Side-chain substitutions in a minibinder against SrrA

The target is the transcriptional regulatory protein SrrA from Actinomycetes.

Target sequence: MGRTVLVVDDDPDVRELIAMSMSVVGGWLVVEATGGLEAVEIARRRRPDLVVLDVTMPEVDGIATFHLLQQDPLTAGVPVVLLTAAQRVGVQSWFGLDVAGVLAKPFDPIQLPVLVEALLLDRGQAMAQEA

Starting binder sequence: MSLERLFSSRRQREAYRRALRFLDLVMADMRRRGASEEEIREKYERVRDTFMRMIEEQEERERAQ

Computed backbone of the complex, before any changes:
Amino acid sequence: MGRTVLVVDDDPDVRELIAMSMSVVGGWLVVEATGGLEAVEIARRRRPDLVVLDVTMPEVDGIATFHLLQQDPLTAGVPVVLLTAAQRVGVQSWFGLDVAGVLAKPFDPIQLPVLVEALLLDRGQAMAQEA
Amino acid sequence: MSLERLFSSRRQREAYRRALRFLDLVMADMRRRGASEEEIREKYERVRDTFMRMIEEQEERERAQ
């Protein structure tokens, strides 16, 4: 059994695309959520190894969802990769957030799992240095 | 691959070509799982359209910068 990723996006077409990228190309087991509250519920129950989280969602956006995940001891340790519009990848909105990384949409679906895995590797190295 | 001519930049055309390579992988996976040709065609069209929408939306955001 491979690693499990929780994919969170309110756009069903984009969510399916991310899920196919992670599963068909990346070999991940995928679970999906359509919004931030469902994402938190699923993350508590399924304990995924990774969350790929869209920033722009109605009601509970990706930043709010990230904070909810961090506040819960059951999910606080799960790495989160944010997806956002390309011009926002480096903006200060993410400054100080303990995310594994921020990636652009549109993304290359062949490269997405490669980029995600690189961010996870870098996070593991950074956390070891800080610990 | 006539749709490639609709894109105005090299970056858009490369994104579209990458999407087509991904679609080949998805279609092959669906055939291995026994999907009908109708199901495969519907998936192809939906995924292609999703990629085109994402590319166009990013272009519009870049022009607004």
């Amino acid at each position: 059994m491979g690693r499990t990723v929780l994919v969170v996006d309110d756009d069903p077409d984009v969510r399916e695309l991310i899920a196919m990228s992670m599963s068909v190309v990346g070999g991940w087991l995928v679970v999906e959520a359509t919004g931030g509250l469902e994402a938190v519920e699923i993350a508590r129950r399924r304990r995924p190894d990774l969350v790929v989280l869209d920033v722009t969602m109605p009601e509970v956006d990706g930043i709010a969802t990230f904070h909810l995940l961090q506040q819960d001891p059951l999910t606080a340790g799960v790495p989160v990769v944010l997806l956002t519009a390309a011009q926002r990848v480096g903006v200060q909105s993410w400054f100080g957030l303990d995310v594994a990384g921020v990636l652009a949409k549109p993304f290359d679906p062949i490269q997405l799992p490669v980029l995600v895995e690189a961010l996870l590797l870098d996070r593991g190295q950074a956390m070891a240095q800080e610990a | 691959m006539s749709l490639e001519r609709l894109f105005s930049s090299r970056r858009q055309r490369e994104a579209y070509r990458r999407a087509l390579r991904f679609l080949d992988l998805v279609m092959a996976d669906m055939r291995r799982r026994g999907a009908s040709e109708e199901e495969i065609r519907e998936k192809y069209e939906r995924v292609r359209d999703t990629f085109m929408r994402m590319i166009e939306e990013q272009e519009e955001r870049e022009r607004a910068q």

Every structure and outcome described here comes from prediction, and none from measurement.

Design 1. With arginine in place of Lys43 and tryptophan in place of Gln65, the binder comes out behind its parent, the starting sequence, in the prediction. Arg43, on the second helix, keeps lysine's salt bridge to target Glu16 and its contact with Met20. The terminal tryptophan loses only a faint touch on target Gln87, so the contacts do not explain the setback.

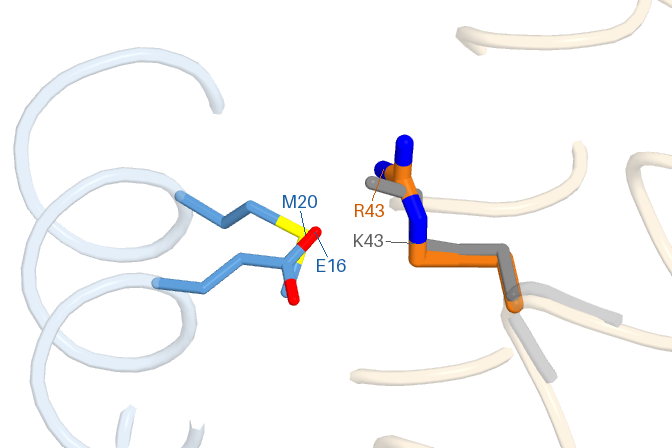
Arginine (orange) in place of binder Lys43 (gray), with target Glu16 and Met20 in blue. Here and below, any dashes link polar atoms that lie close in one sampled model; only those that persist from model to model count as bonds in the text.

Design 2. Alanine in place of Arg46, proline in place of Ile55 and methionine in place of Gln58 leave the design behind the parent. Position 46 gives up its salt bridge to target Glu16, position 58 leaves target Pro106, and the binder sits differently. Proline may also distort the second helix, but the three effects cannot be separated.

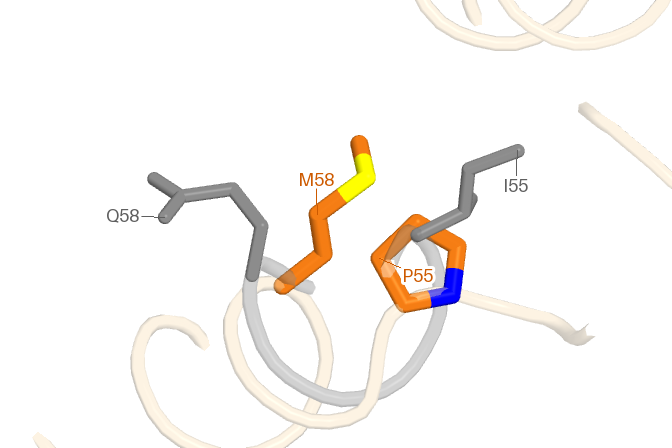
Methionine in place of binder Gln58 and proline in place of Ile55, with the parent overlaid on the new pose.

Design 3. Methionine in place of Val26 and valine in place of Arg53 come out far behind in the prediction. In the parent, Val26 rests against target Met20, while Arg53 pairs with target Asp11 and Asp13. The variant cannot be placed reliably. Valine's lack of charge and crowding by the longer methionine are both plausible causes.

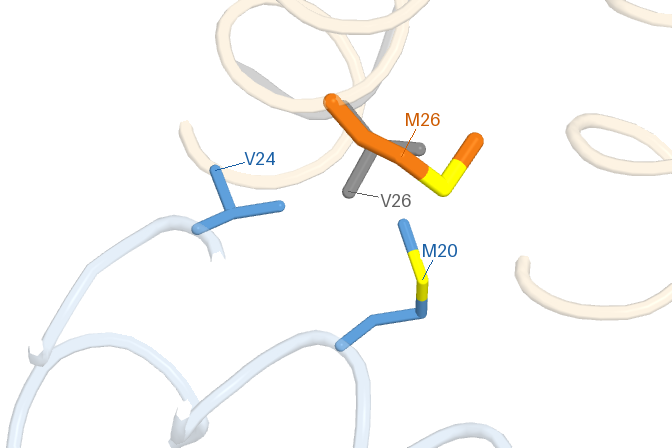
Methionine in place of binder Val26, with target Met20 and Val24.

Design 4. Arginine in place of Met27 and leucine in place of Val47 put the design far ahead, and it becomes the parent. Val47 reaches only target Met20, whereas leucine also meets Glu16 and Leu17, and binder Thr50 gains contact with Leu17. Position 27 makes no lasting contact in either form. Better filling of the space along this target helix is the likely explanation, although leucine is not tested alone.

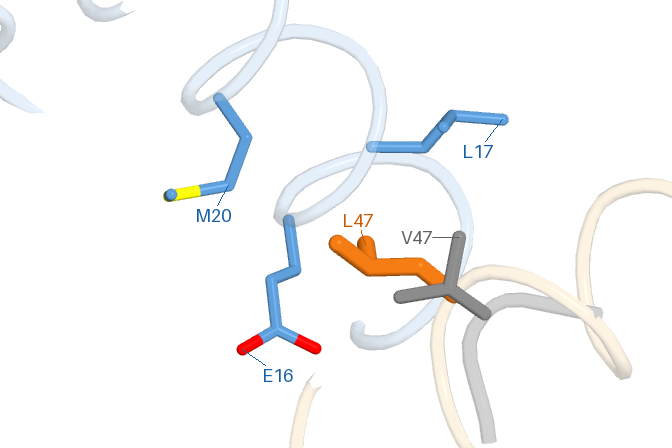
Leucine in place of binder Val47, with target Glu16, Leu17 and Met20.

Design 5. The combination of alanine in place of Leu25, phenylalanine in place of Leu47 and histidine in place of Gln58 falls far behind. Phe47 meets the same target residues as leucine, and His58 stays on target Pro106. Ala25 loses light contacts with target Val25 and Ile110, and binder Met54 leaves target Lys105. New contacts with target Ala85 and Gln87 do not compensate. The rigid ring may fit position 47 poorly, but the contacts hardly account for so large a drop.

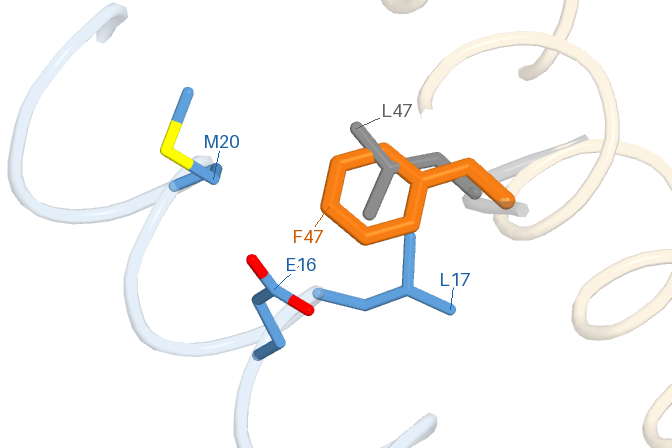
Phenylalanine in place of binder Leu47, with target Glu16, Leu17 and Met20.

Design 6. Glutamate in place of Arg10 and valine in place of Met52 come out about level with the parent and are not kept. Neither position engages the target before or after. Binder Thr50 loses its contact with target Leu17 at no evident cost.

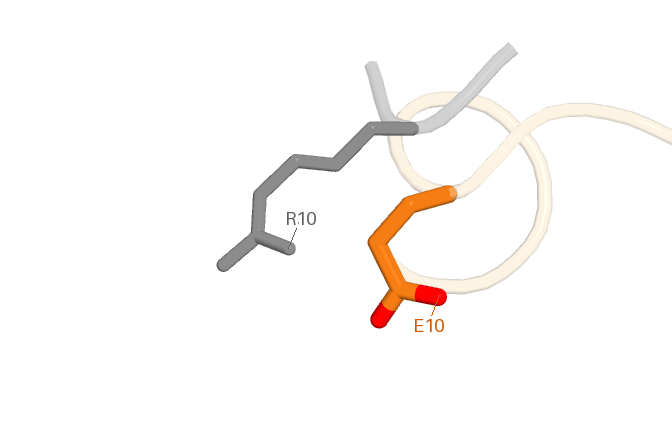
Glutamate in place of binder Arg10, with no target residue close enough to draw.

Design 7. With tyrosine in place of Arg18 and asparagine in place of Phe22, the prediction puts the design far behind, and no dependable bound arrangement emerges. The parent's Arg18 forms a salt bridge with target Asp108. Its Phe22 lies among target Leu17, Met20, Ser21, Val25, Pro109 and Ile110. A small polar amide is probably a poor match for that largely nonpolar patch, though tyrosine may share the blame.

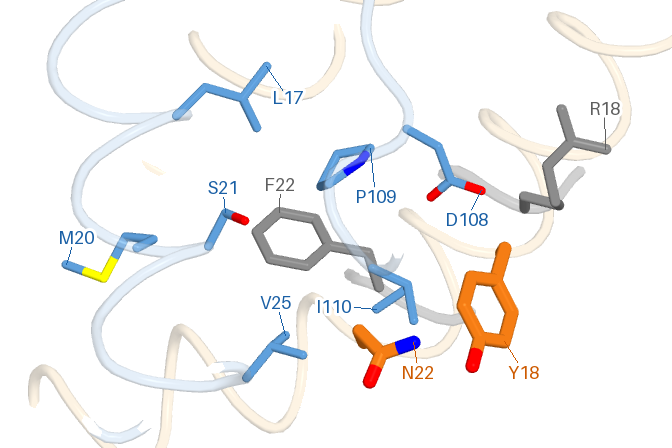
Asparagine in place of binder Phe22 and tyrosine in place of Arg18, with target residues including Leu17, Met20, Asp108 and Pro109.

Design 8. Leucine in place of Ala15 and isoleucine in place of Arg21 come out ahead, and both pass into the new parent. Neither original residue holds a contact. Leu15 now lies against target Pro106, Phe107 and Asp108, and both Ile21 and binder Arg18 reach target Ile110, while binder Leu47 loses target Met20. The gain plausibly comes from the first helix covering more of the target loop with nonpolar side chains.

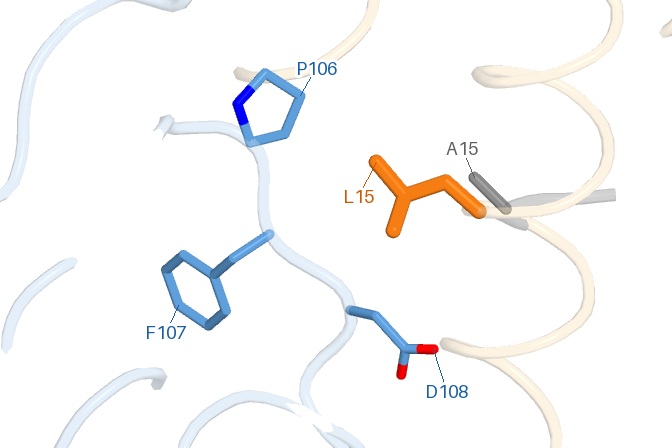
Leucine in place of binder Ala15, with target Pro106, Phe107 and Asp108.

Design 9. A binder carrying leucine in place of Lys43, tyrosine in place of Phe51 and lysine in place of Ile55 finishes behind the parent. Leu43 touches target Glu16 and Met20 but cannot form a salt bridge. Where Phe51 presses on target Leu17 and Pro109, tyrosine only grazes Leu17 and Phe107. Lys55 scarcely reaches isoleucine's partner, target Pro106, and binder Leu15 loses both Pro106 and Asp108. Lost charge pairing and looser packing may both contribute.

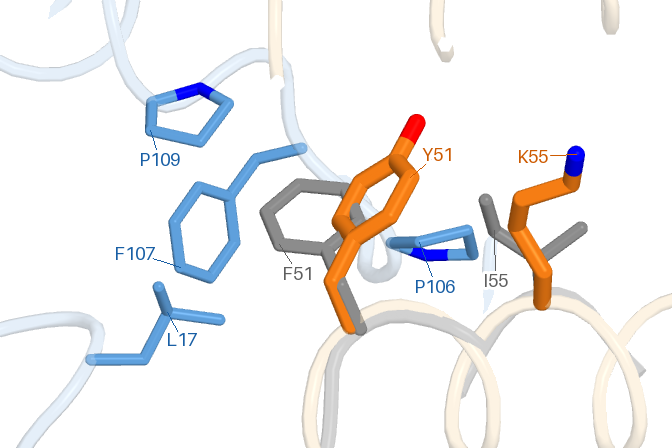
Tyrosine in place of binder Phe51 and lysine in place of Ile55, with target Leu17, Pro106, Phe107 and Pro109.

Design 10. Glutamine in place of Arg33 and leucine in place of Met54 leave the prediction essentially unchanged, so the parent stands. Position 33 stays out of the interface. Met54 touches target Val14, Lys105, Pro106 and Phe107, of which leucine keeps only Val14. Binder Phe51 picks up Phe107, perhaps offsetting the loss.

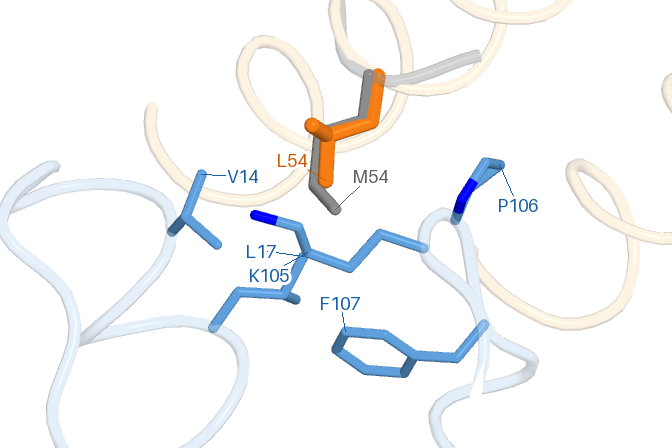
Leucine in place of binder Met54, with target Val14, Leu17, Lys105, Pro106 and Phe107.

Design 11. Arginine in place of Ile21, together with leucine in place of Met54, comes out behind. Leu54 again keeps only target Val14, and Arg21 merely brushes target Ile110, although binder Arg61 gains target Ala85. Since Leu54 is tolerated in design 10, suspicion falls on the exchange of a compact nonpolar side chain for a flexible, charged one at position 21.

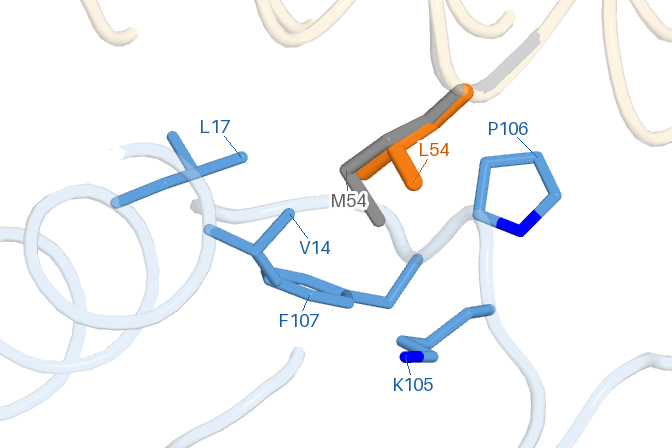
Leucine in place of binder Met54, shown with target Val14, Leu17 and Lys105 through Phe107.

Design 12. Proline in place of Met1, alanine in place of Glu14 and glutamate in place of Arg18 roughly tie with the parent and are set aside. Positions 1 and 14 have no stable target partner. Glu18 replaces the salt bridge to target Asp108 with a close approach of like charges, and binder Ile21 loses target Ile110. This tolerance suggests that the bridge adds little, and that the Ile110 contact alone does not explain design 11.

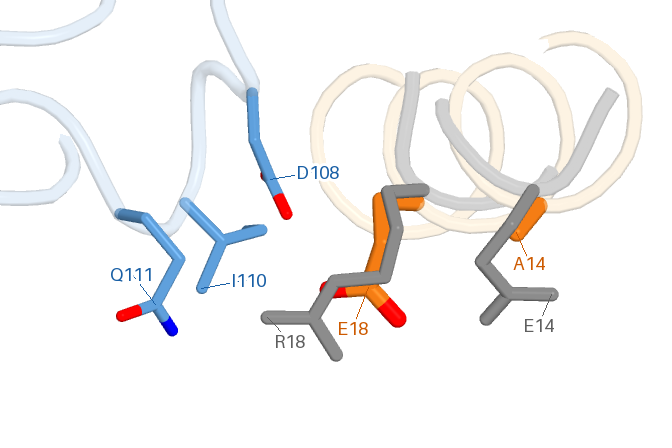
Glutamate in place of binder Arg18 and alanine in place of Glu14, with target Asp108, Ile110 and Gln111.

Design 13. With glutamate in place of Asp29 and valine in place of Met52, the design is neither clearly ahead nor behind, and the parent remains. The longer acid rests on target Val24 just as aspartate does, and position 52 still has no partner. Binder Arg61 gains target Ala85 without apparent benefit.

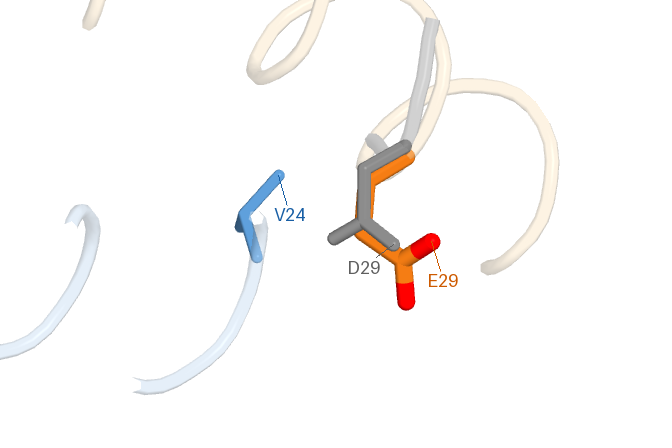
Glutamate in place of binder Asp29, with target Val24.

Design 14. Valine in place of Ala19 and arginine in place of Lys43 come out about even with the parent, which is retained. Valine firms up a marginal contact with target Pro109, and arginine preserves the salt bridge to target Glu16. Binder Phe51 and Arg61 also gain target Phe107 and Ala85, respectively. Added contacts evidently need not improve predicted binding.

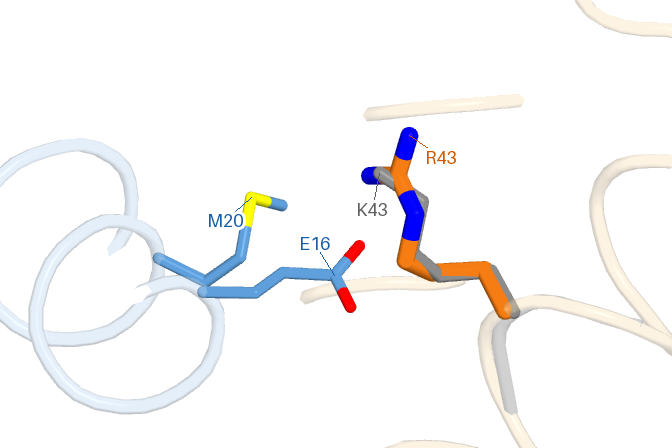
Arginine in place of binder Lys43, with target Glu16 and Met20.

Design 15. Arginine in place of Lys43, alanine in place of Phe51 and leucine in place of Met54 move ahead in the prediction, and all three are carried forward. Arg43 still pairs with target Glu16. Ala51 gives up target Pro109 and only skims Leu17, Leu54 holds target Val14 and Pro106, and binder Leu47 regains target Met20. Earlier designs with Arg43 or Leu54 show no gain, which points to alanine or to the combination. Removing the ring may let neighboring side chains settle better, but the contacts do not establish this.

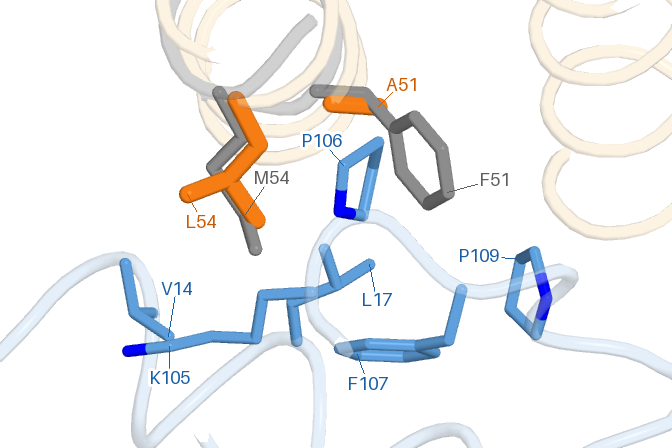
Leucine in place of binder Met54 and alanine in place of Phe51, with target residues including Val14, Leu17, Pro106 and Pro109.

Design 16. Glutamate in place of Arg10 and valine in place of Tyr44 run about level with the new parent and are not adopted. Both positions lack a persistent target contact in either form. Binder Arg43 adds some packing against target Glu16, already its salt-bridge partner.

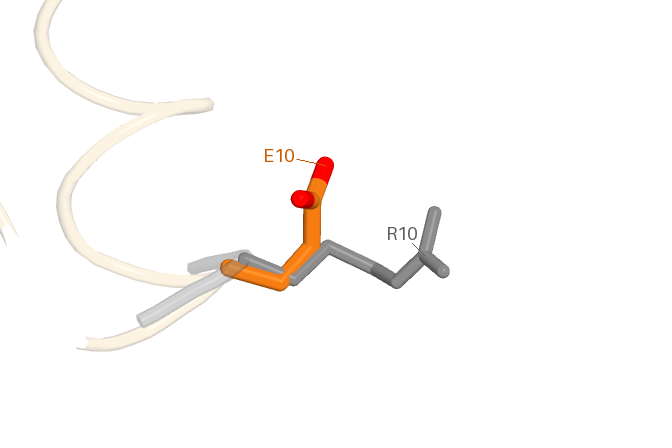
Glutamate in place of binder Arg10, with no target residue near enough to show.

Design 17. Glutamine in place of Arg5, isoleucine in place of Phe7 and glutamate in place of Arg18 make no clear difference, and the parent is kept. The loop positions 5 and 7 stay off the target. Glu18 again brings its negative charge near target Asp108, supporting the inference that this salt bridge is dispensable.

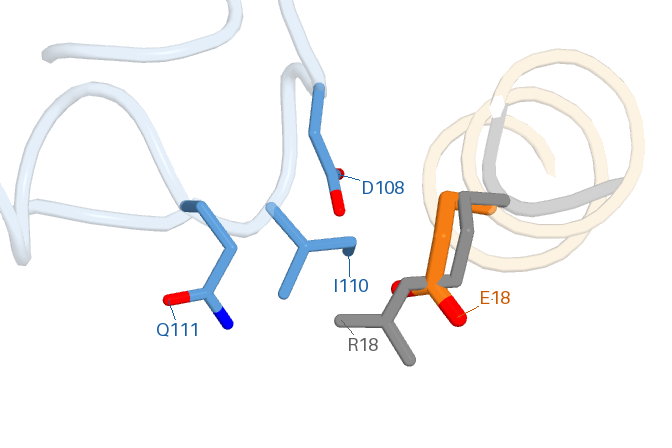
Glutamate in place of binder Arg18, with target Asp108, Ile110 and Gln111.

The best binder overall is design 15, which comes out far ahead of the start and has a confidently predicted interface. It carries the substitutions from designs 4, 8 and 15: Leu15, Ile21, Arg27, Arg43, Leu47, Ala51 and Leu54.

Final binder sequence: MSLERLFSSRRQRELYRRALIFLDLVRADMRRRGASEEEIRERYERLRDTAMRLIEEQEERERAQ

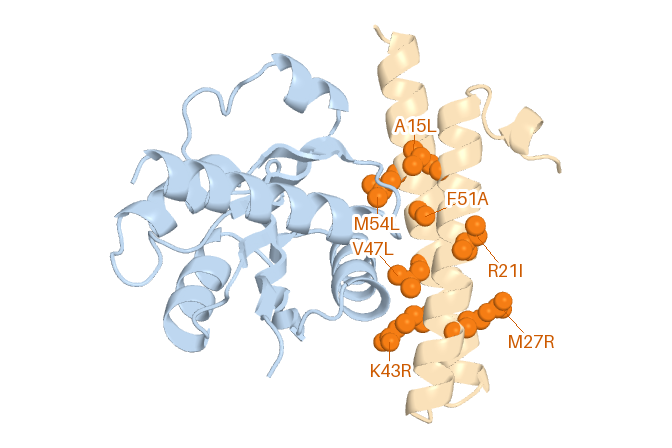
The final complex, with the target in pale blue, the binder in pale orange and side chains that differ from the start as orange spheres.

The predictions favor a binder that covers two neighboring SrrA surfaces with nonpolar side chains: the helix bearing Val14, Leu17, Met20 and Val24, and the loop from Pro106 to Ile110. On the binder's first helix, the aromatic Phe22 spans both, Val26 meets the helix, and the aliphatic Leu15 and Ile21 cover the loop. On its second helix, the favored arrangement has leucine at 47, a small alanine at 51 alongside leucine at 54, and Ile55 and Gln58 against target Pro106. Positive side chains complement the target's nearby acids, with binder Arg43 and Arg46 pairing with Glu16, and Arg53 with Asp11. Charge matters less at binder position 18, and positions away from the target, such as 10 and 52, tolerate the changes tried.

The predictions disfavor designs that remove the positive charge at binder position 43, 46 or 53, or that introduce asparagine at 22, arginine at 21, methionine at 26, phenylalanine at 47, tyrosine at 51, or proline or lysine at 55. Each of these appears only alongside other substitutions, so each warning remains an inference.